# Mutating a minibinder against an Rrf2 family regulator

The target is a bacterial Rrf2 family transcriptional regulator.

Target sequence: MKITYRGDYALKAVLDLAIHYGEELVTIHEMAGRIDAPVKFLEQVLMDLKKGGFVESRRGKVGGFLLAKAPDKITVGDVVRFIEGPVEPIACVRHEYTACLDVYRCVFRNIWQDVAQATSGIIDHVTFEDLASRVDVRRRALEYAI

Starting binder sequence: SEKERKLEKKLKKALEFVKELAKEAKKGKLSTRTVIDAINIILDSARKIARSSSISKKMKKKIKKIIKKIEIIKIEVIIQ

A model of the two together, with the target as the first chain:
Amino acid sequence: MKITYRGDYALKAVLDLAIHYGEELVTIHEMAGRIDAPVKFLEQVLMDLKKGGFVESRRGKVGGFLLAKAPDKITVGDVVRFIEGPVEPIACVRHEYTACLDVYRCVFRNIWQDVAQATSGIIDHVTFEDLASRVDVRRRALEYAI
Amino acid sequence: SEKERKLEKKLKKALEFVKELAKEAKKGKLSTRTVIDAINIILDSARKIARSSSISKKMKKKIKKIIKKIEIIKIEVIIQ
């Protein structure tokens, strides 16, 4: 599994909306400033997330974005799979193509299945509510530092 | 001094925050890792202040007491 530049910003965008969930709408310029993203690139990322059912947009003079579902209903795995595709380390999707006839490849496939399972065990149990809480706690702790 | 009064107030608020975090961890609402990371941020800051030469001996003693209380809470979070 490899996280692309697009995937990294998609995760950051969902997290930013999760942090502000239940508050006023988040404008694209506010989000771009916070996550240090070019506005045009972030527009494309947000449109993709909207197609995936993670984000909604609102029109008007002060338009903005919000999560389409509560942050505790969105896992890291949900977003990664939507943006980057399957978490399998190799094209195990191609195993139905030749894998059953290749004894040597089938032996390695178990290793890759174990890697995929370990990855899924982590990313499918972390919600954006969890991540937003971590950000909040860290920010509050830093207010007591120095 | 006014500076020391503000510092003491901030440290007392930090202790209350640490107590709140420990309660949330006990309820399972925050992970142990999240709480320990936050406590360490606060401890590192408090220890740095306790080593400062610009603070009275009386204030250093107060800070050390608060640090000890926070360290005890940290241990309780770890072993729960």
């Amino acid at each position: 599994m490899k996280i692309t530049y697009r995937g990294d910003y998609a995760l950051k965008a969902v997290l930013d909306l999760a942090i502000h969930y239940g508050e006023e709408l988040v404008t694209i310029h506010e989000m771009a400033g916070r996550i240090d993203a070019p506005v045009k690139f972030l527009e494309q990322v947000l449109m993709d997330l909207k197609k995936g059912g993670f984000v909604e947009s609102r029109r008007g003079k002060v338009g903005g974005f919000l999560l389409a579902k509560a942050p505790d209903k969105i896992t890291v795995g949900d977003v990664v799979r939507f943006i980057e595709g399957p978490v399998e380390p190799i094209a195990c999707v191609r195993h139905e193509y030749t894998a059953c006839l290749d004894v040597y490849r089938c032996v390695f496939r178990n290793i890759w299945q174990d890697v995929a399972q370990a990855t899924s065990g982590i990313i499918d149990h972390v919600t954006f509510e969890d991540l937003a809480s971590r950000v909040d706690v860290r920010r509050r702790a830093l207010e007591y530092a120095i | 001094s006014e500076k020391e009064r503000k510092l003491e107030k901030k440290l007392k608020k930090a202790l209350e925050f640490v107590k709140e975090l420990a309660k949330e961890a006990k309820k399972g609402k925050l992970s142990t890792r999240t709480v320990i990371d936050a406590i360490n941020i606060i401890l590192d800051s408090a220890r740095k202040i306790a080593r400062s030469s610009s603070i009275s001996k009386k204030m250093k003693k107060k800070i050390k007491k608060i640090i000890k209380k926070i360290e005890i809470i940290k241990i309780e979070v770890i072993i729960q």

All structures and binding outcomes here are computed predictions, and none is measured in an assay.

## 1. A14→I + F17→Y

Problem: Does A14→I + F17→Y give the binder better affinity than the starting design has?

Solution: No, predicted affinity is poorer. In the binder's first helix, A14 rests against target Y144, and F17 against target R140, A141 and Y144. The mutant has no reliable pose. A branched side chain or an added hydroxyl could disturb this patch, but the pair cannot be separated.

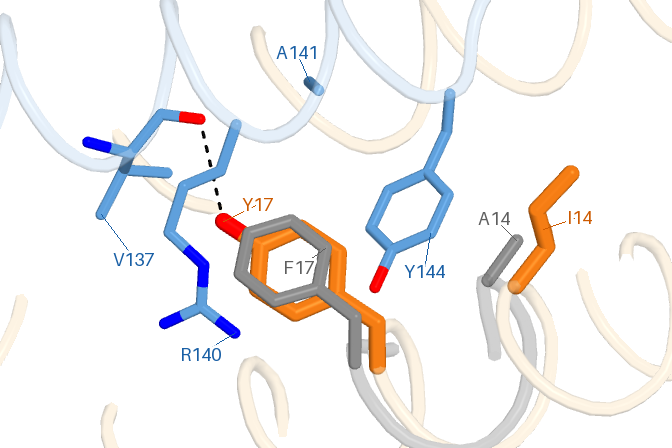
A14→I + F17→Y near target V137, R140, A141 and Y144, with old side chains gray, new ones orange and target residues blue. Dashes in these pictures mark polar contacts in a single prediction; some don't hold up in repeat predictions, and the text doesn't count them.

## 2. A14→Y + A38→W

Problem: Does A14→Y + A38→W gain or lose affinity relative to the starting design?

Solution: It is predicted to lose a great deal. Binder A14 lies against target Y144, while A38, in the second helix, grazes target V137 and A141. With both alanines replaced by large rings, no dependable complex emerges. Crowding is plausible at either site.

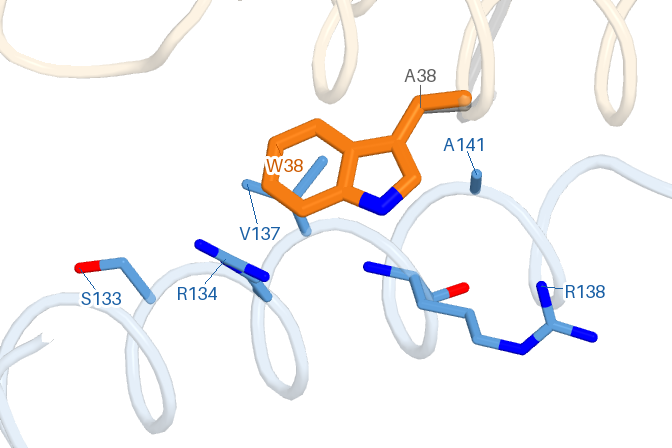
A38→W laid onto the earlier design's pose, near target S133, R134, V137, R138 and A141.

## 3. A14→F

Problem: Is the A14→F mutant a better binder than the starting design?

Solution: No, it is predicted to be poorer. The new ring touches target A145 as well as Y144, but binder K10 loses its hydrogen bond to the target E143 backbone and its packing against Y144. Binder S45 also shifts its hydrogen bond from the backbone of target I146 to that of A145. Bulk here seems to displace neighbouring contacts.

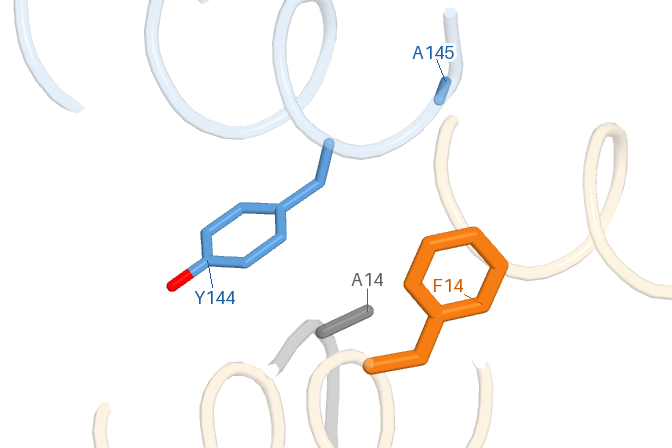
A14→F beside target Y144 and A145.

## 4. R33→D

Problem: Does R33→D sacrifice binding strength?

Solution: No, predicted strength improves. Binder R33, in the second helix, has no lasting target contact, and aspartate only brushes target R134. Elsewhere, binder D37 gains a salt bridge to target R138, and binder K10 meets target I146. Swapping positive charge for negative probably suits this arginine-rich stretch. The mutation is carried forward.

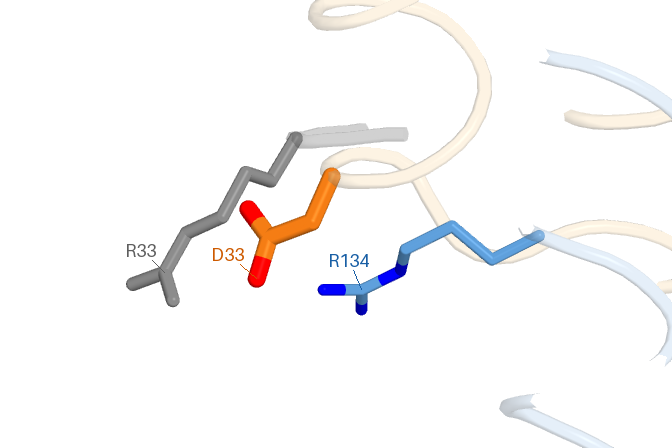
R33→D beside target R134.

## 5. K13→A

Problem: What happens to binding when the best design so far carries K13→A?

Solution: Predicted binding stays about level. Lysine and alanine at this first-helix position both only skim target Y144, so the long charged side chain appears to contribute little. The binder keeps K13.

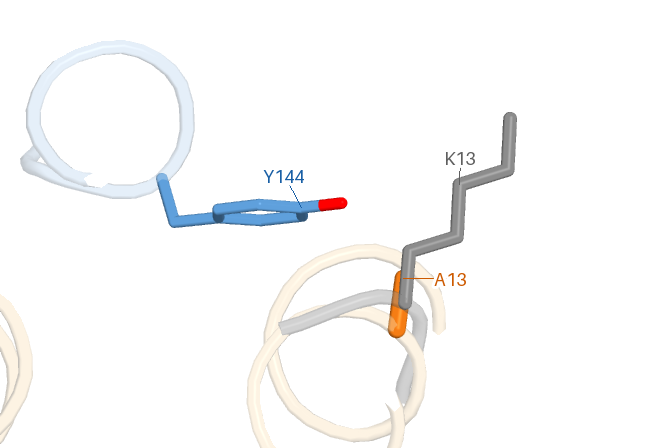
K13→A beside target Y144.

## 6. L21→A

Problem: Does L21→A give better affinity than the best design so far has?

Solution: No, predicted affinity is poorer. Binder L21 reaches from the first helix to target V137, and alanine falls short. Losing this hydrophobic contact probably explains the decline, so L21 stays.

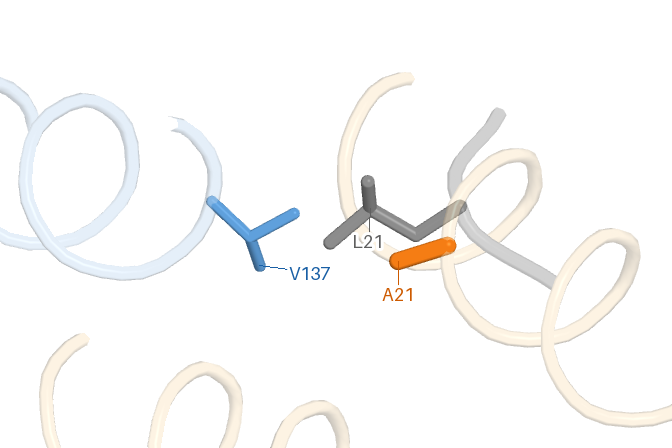
L21→A beside target V137.

## 7. K10→R

Problem: Does K10→R gain or lose affinity relative to the best design so far?

Solution: Neither, by prediction. Binder K10 hydrogen-bonds to the target E143 backbone and lies against target Y144 and I146. Arginine preserves all this and adds a hydrogen bond to the target A145 backbone, with no evident benefit. Either long, positive side chain seems to serve, and K10 remains.

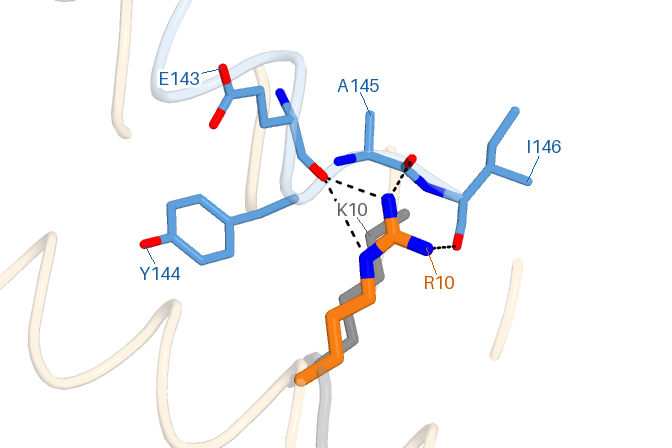
K10→R beside target E143, Y144, A145 and I146.

## 8. I49→Y

Problem: Is the I49→Y mutant a better binder than the best design so far?

Solution: No, they are predicted to be on par. Binder I49, in the second helix, touches the target's terminal I146. Tyrosine keeps that contact and hydrogen-bonds to the I146 backbone, but binder K10 loses touch with I146. The gain and loss may cancel, and the mutation is not kept.

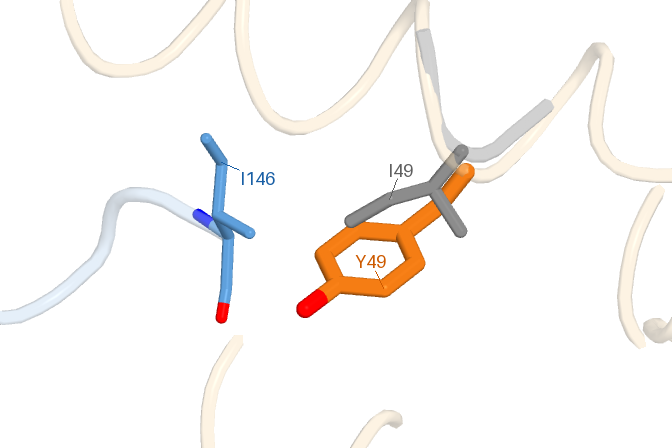
I49→Y beside target I146.

## 9. A38→V

Problem: Does A38→V sacrifice binding strength?

Solution: Yes, predicted strength falls sharply. Binder A38 makes only glancing contact with target V137 and A141, yet valine leaves the complex without a trustworthy pose. Light contact need not mean spare room: the helices may approach too closely here for a branched side chain. A38 stays.

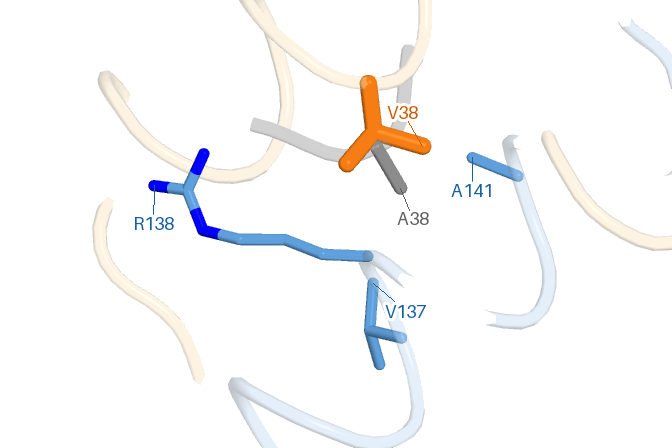
A38→V near target V137, R138 and A141.

## 10. S31→L

Problem: What happens to binding when the best design so far carries S31→L?

Solution: Binding is predicted to improve. Binder S31, in the loop before the second helix, scarcely reaches target R134. Leucine settles against target D130 instead, probably extending the buried surface at this edge of the interface. L31 joins D33 in the best design so far.

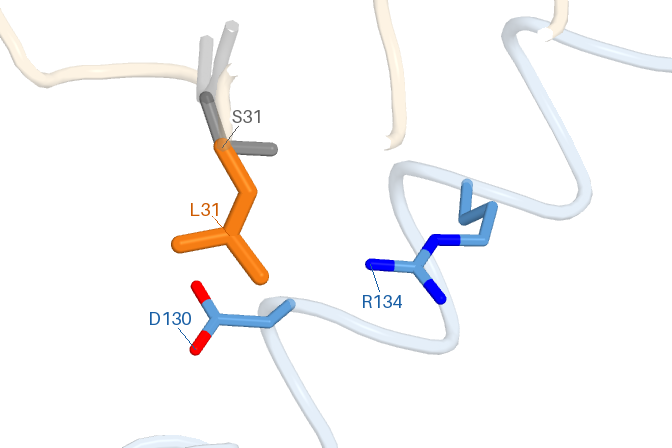
S31→L near target D130 and R134.

## 11. A46→Y + I49→K

Problem: Does A46→Y + I49→K give better affinity than the best design so far has?

Solution: Yes, predicted affinity is better. Binder A46, in the second helix, has no persistent target contact, whereas tyrosine hydrogen-bonds to the target Y144 backbone and leans on target I146. Binder K49 touches I146, as isoleucine does. Binder K10 also gains a hydrogen bond to the target A145 backbone, and I63, in the third helix, now meets I146.

The target's tail seems better enclosed, and lysine may suit its terminal carboxylate. Neither mutation can be credited alone, and both are carried forward.

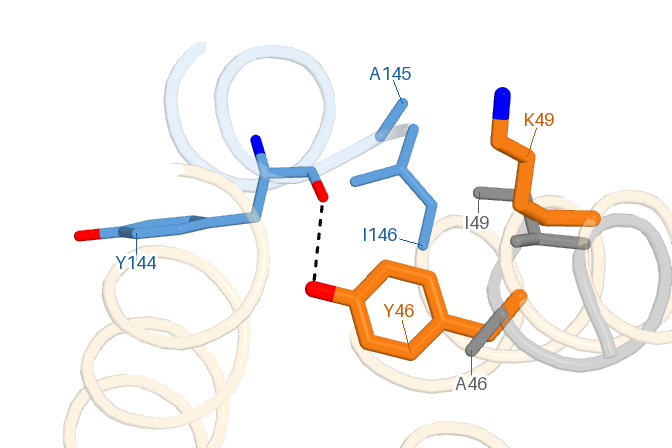
A46→Y + I49→K near target Y144, A145 and I146.

## 12. T34→N

Problem: Does T34→N gain or lose affinity relative to the best design so far?

Solution: It is predicted to lose affinity. Binder T34, in the second helix, sits against target R134 and V137. Asparagine keeps R134 and hydrogen-bonds to the target D130 backbone, but gives up V137. Binder D37 gains packing and a salt bridge with R134. These additions apparently cannot replace threonine's fit, so T34 stays.

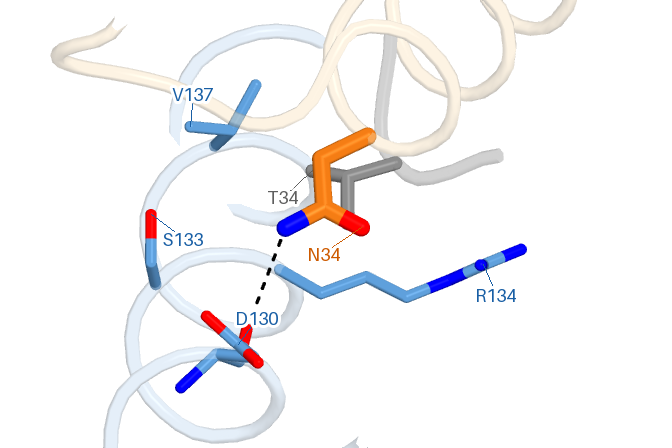
T34→N near target D130, S133, R134 and V137.

## 13. T34→I

Problem: Is the T34→I mutant a better binder than the best design so far?

Solution: No, it is predicted to be far poorer. Isoleucine retains threonine's contacts with target R134 and V137, and binder D33 even gains a salt bridge to R134. The contacts do not explain the drop. Since asparagine also fares worse, threonine's particular size and hydroxyl placement may matter.

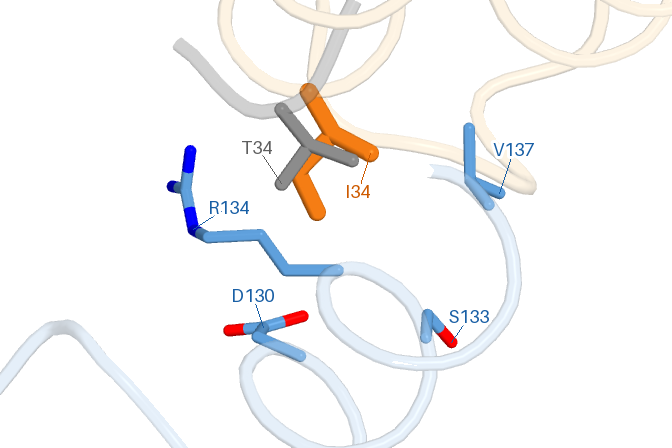
T34→I near target D130, S133, R134 and V137.

## 14. L7→H + I42→G

Problem: Does L7→H + I42→G sacrifice binding strength?

Solution: Yes, predicted strength is sacrificed. In the binder's first helix, histidine touches target I146 as leucine does, and L11 gains contact there too. In the second, glycine abandons the packing of I42 against target A141 and Y144, and may loosen the helix. That is the likelier cause, though this pair cannot prove it. Neither mutation is kept.

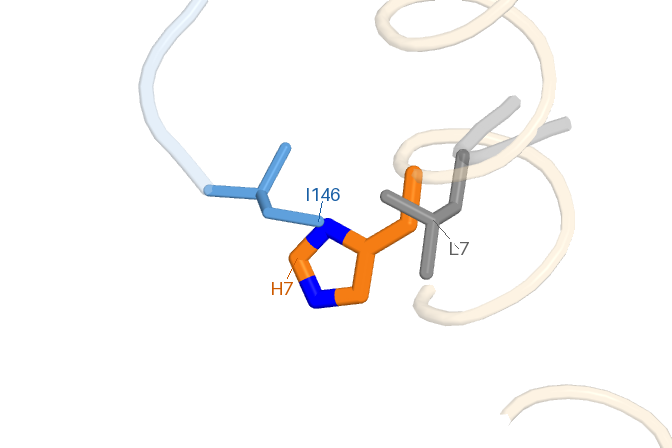
L7→H beside target I146.

## 15. L7→R

Problem: What happens to binding when the best design so far carries L7→R?

Solution: Predicted binding stays about level. Arginine touches target I146, presumably using its hydrocarbon stem in leucine's place. This tolerance adds to the suspicion that I42→G causes the previous mutant's loss. The binder keeps L7.

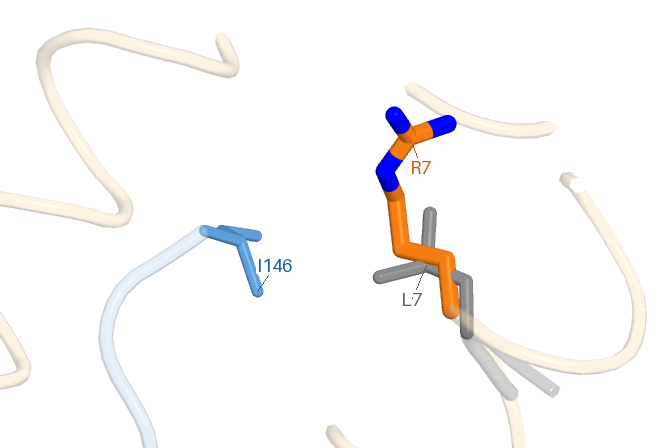
L7→R beside target I146.

## 16. A38→W

Problem: Does A38→W alone give better affinity than the best design so far has?

Solution: No, predicted affinity is far poorer. Where binder A38 just grazes target V137 and A141, tryptophan yields no credible pose. The mutation is thus harmful without A14→Y and, like valine, probably overfills a tight space.

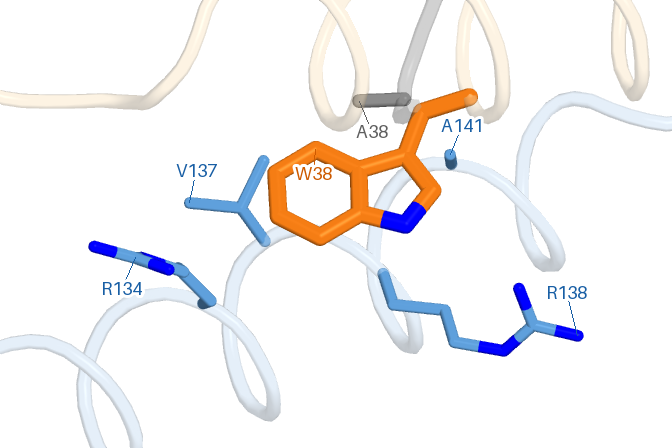
A38→W near target R134, V137, R138 and A141.

## What the predictions favor

The best design overall is mutant 11, carrying S31→L + R33→D + A46→Y + I49→K. It has a confidently modelled interface and is predicted to bind far better than the starting design.

Final binder sequence: SEKERKLEKKLKKALEFVKELAKEAKKGKLLTDTVIDAINIILDSYRKKARSSSISKKMKKKIKKIIKKIEIIKIEVIIQ

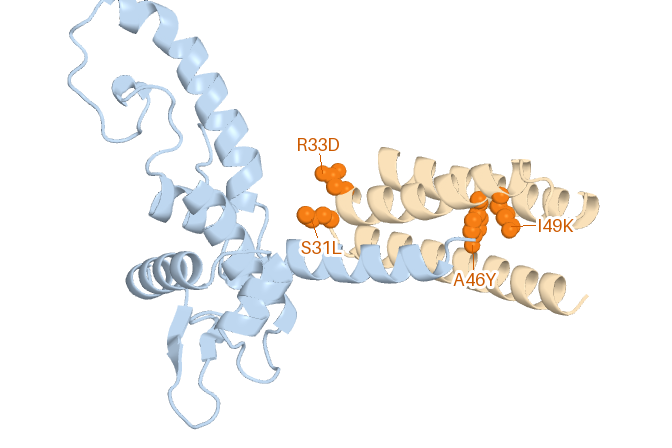
The final complex, with the target pale blue, the binder pale orange and side chains that differ from the start as orange spheres.

Along the target's last helix, the predictions favor close hydrophobic packing. Binder L21 and L30 cover target V137, while binder F17, I41 and I42 surround target A141, with F17 and I42 also reaching Y144. Binder positions 14 and 38 do best as alanine, and 34 as threonine.

Near target R134 and R138, acidic side chains are favored: aspartate at binder position 33, and D37 pairing with R138. Leucine at binder position 31 extends the interface to target V126 and D130.

At the target's end, E143 to I146, the favored arrangement combines packing with hydrogen bonds to the backbone, supplied by binder K10, S45 and Y46. Arginine also serves at 10, and positions 7, 13 and 49 tolerate the single substitutions tried.

The predictions argue against enlarging binder A14 or A38, replacing T34 with asparagine or isoleucine, and shortening L21 or, less certainly, I42. An added hydrogen bond or salt bridge does not by itself ensure better predicted binding.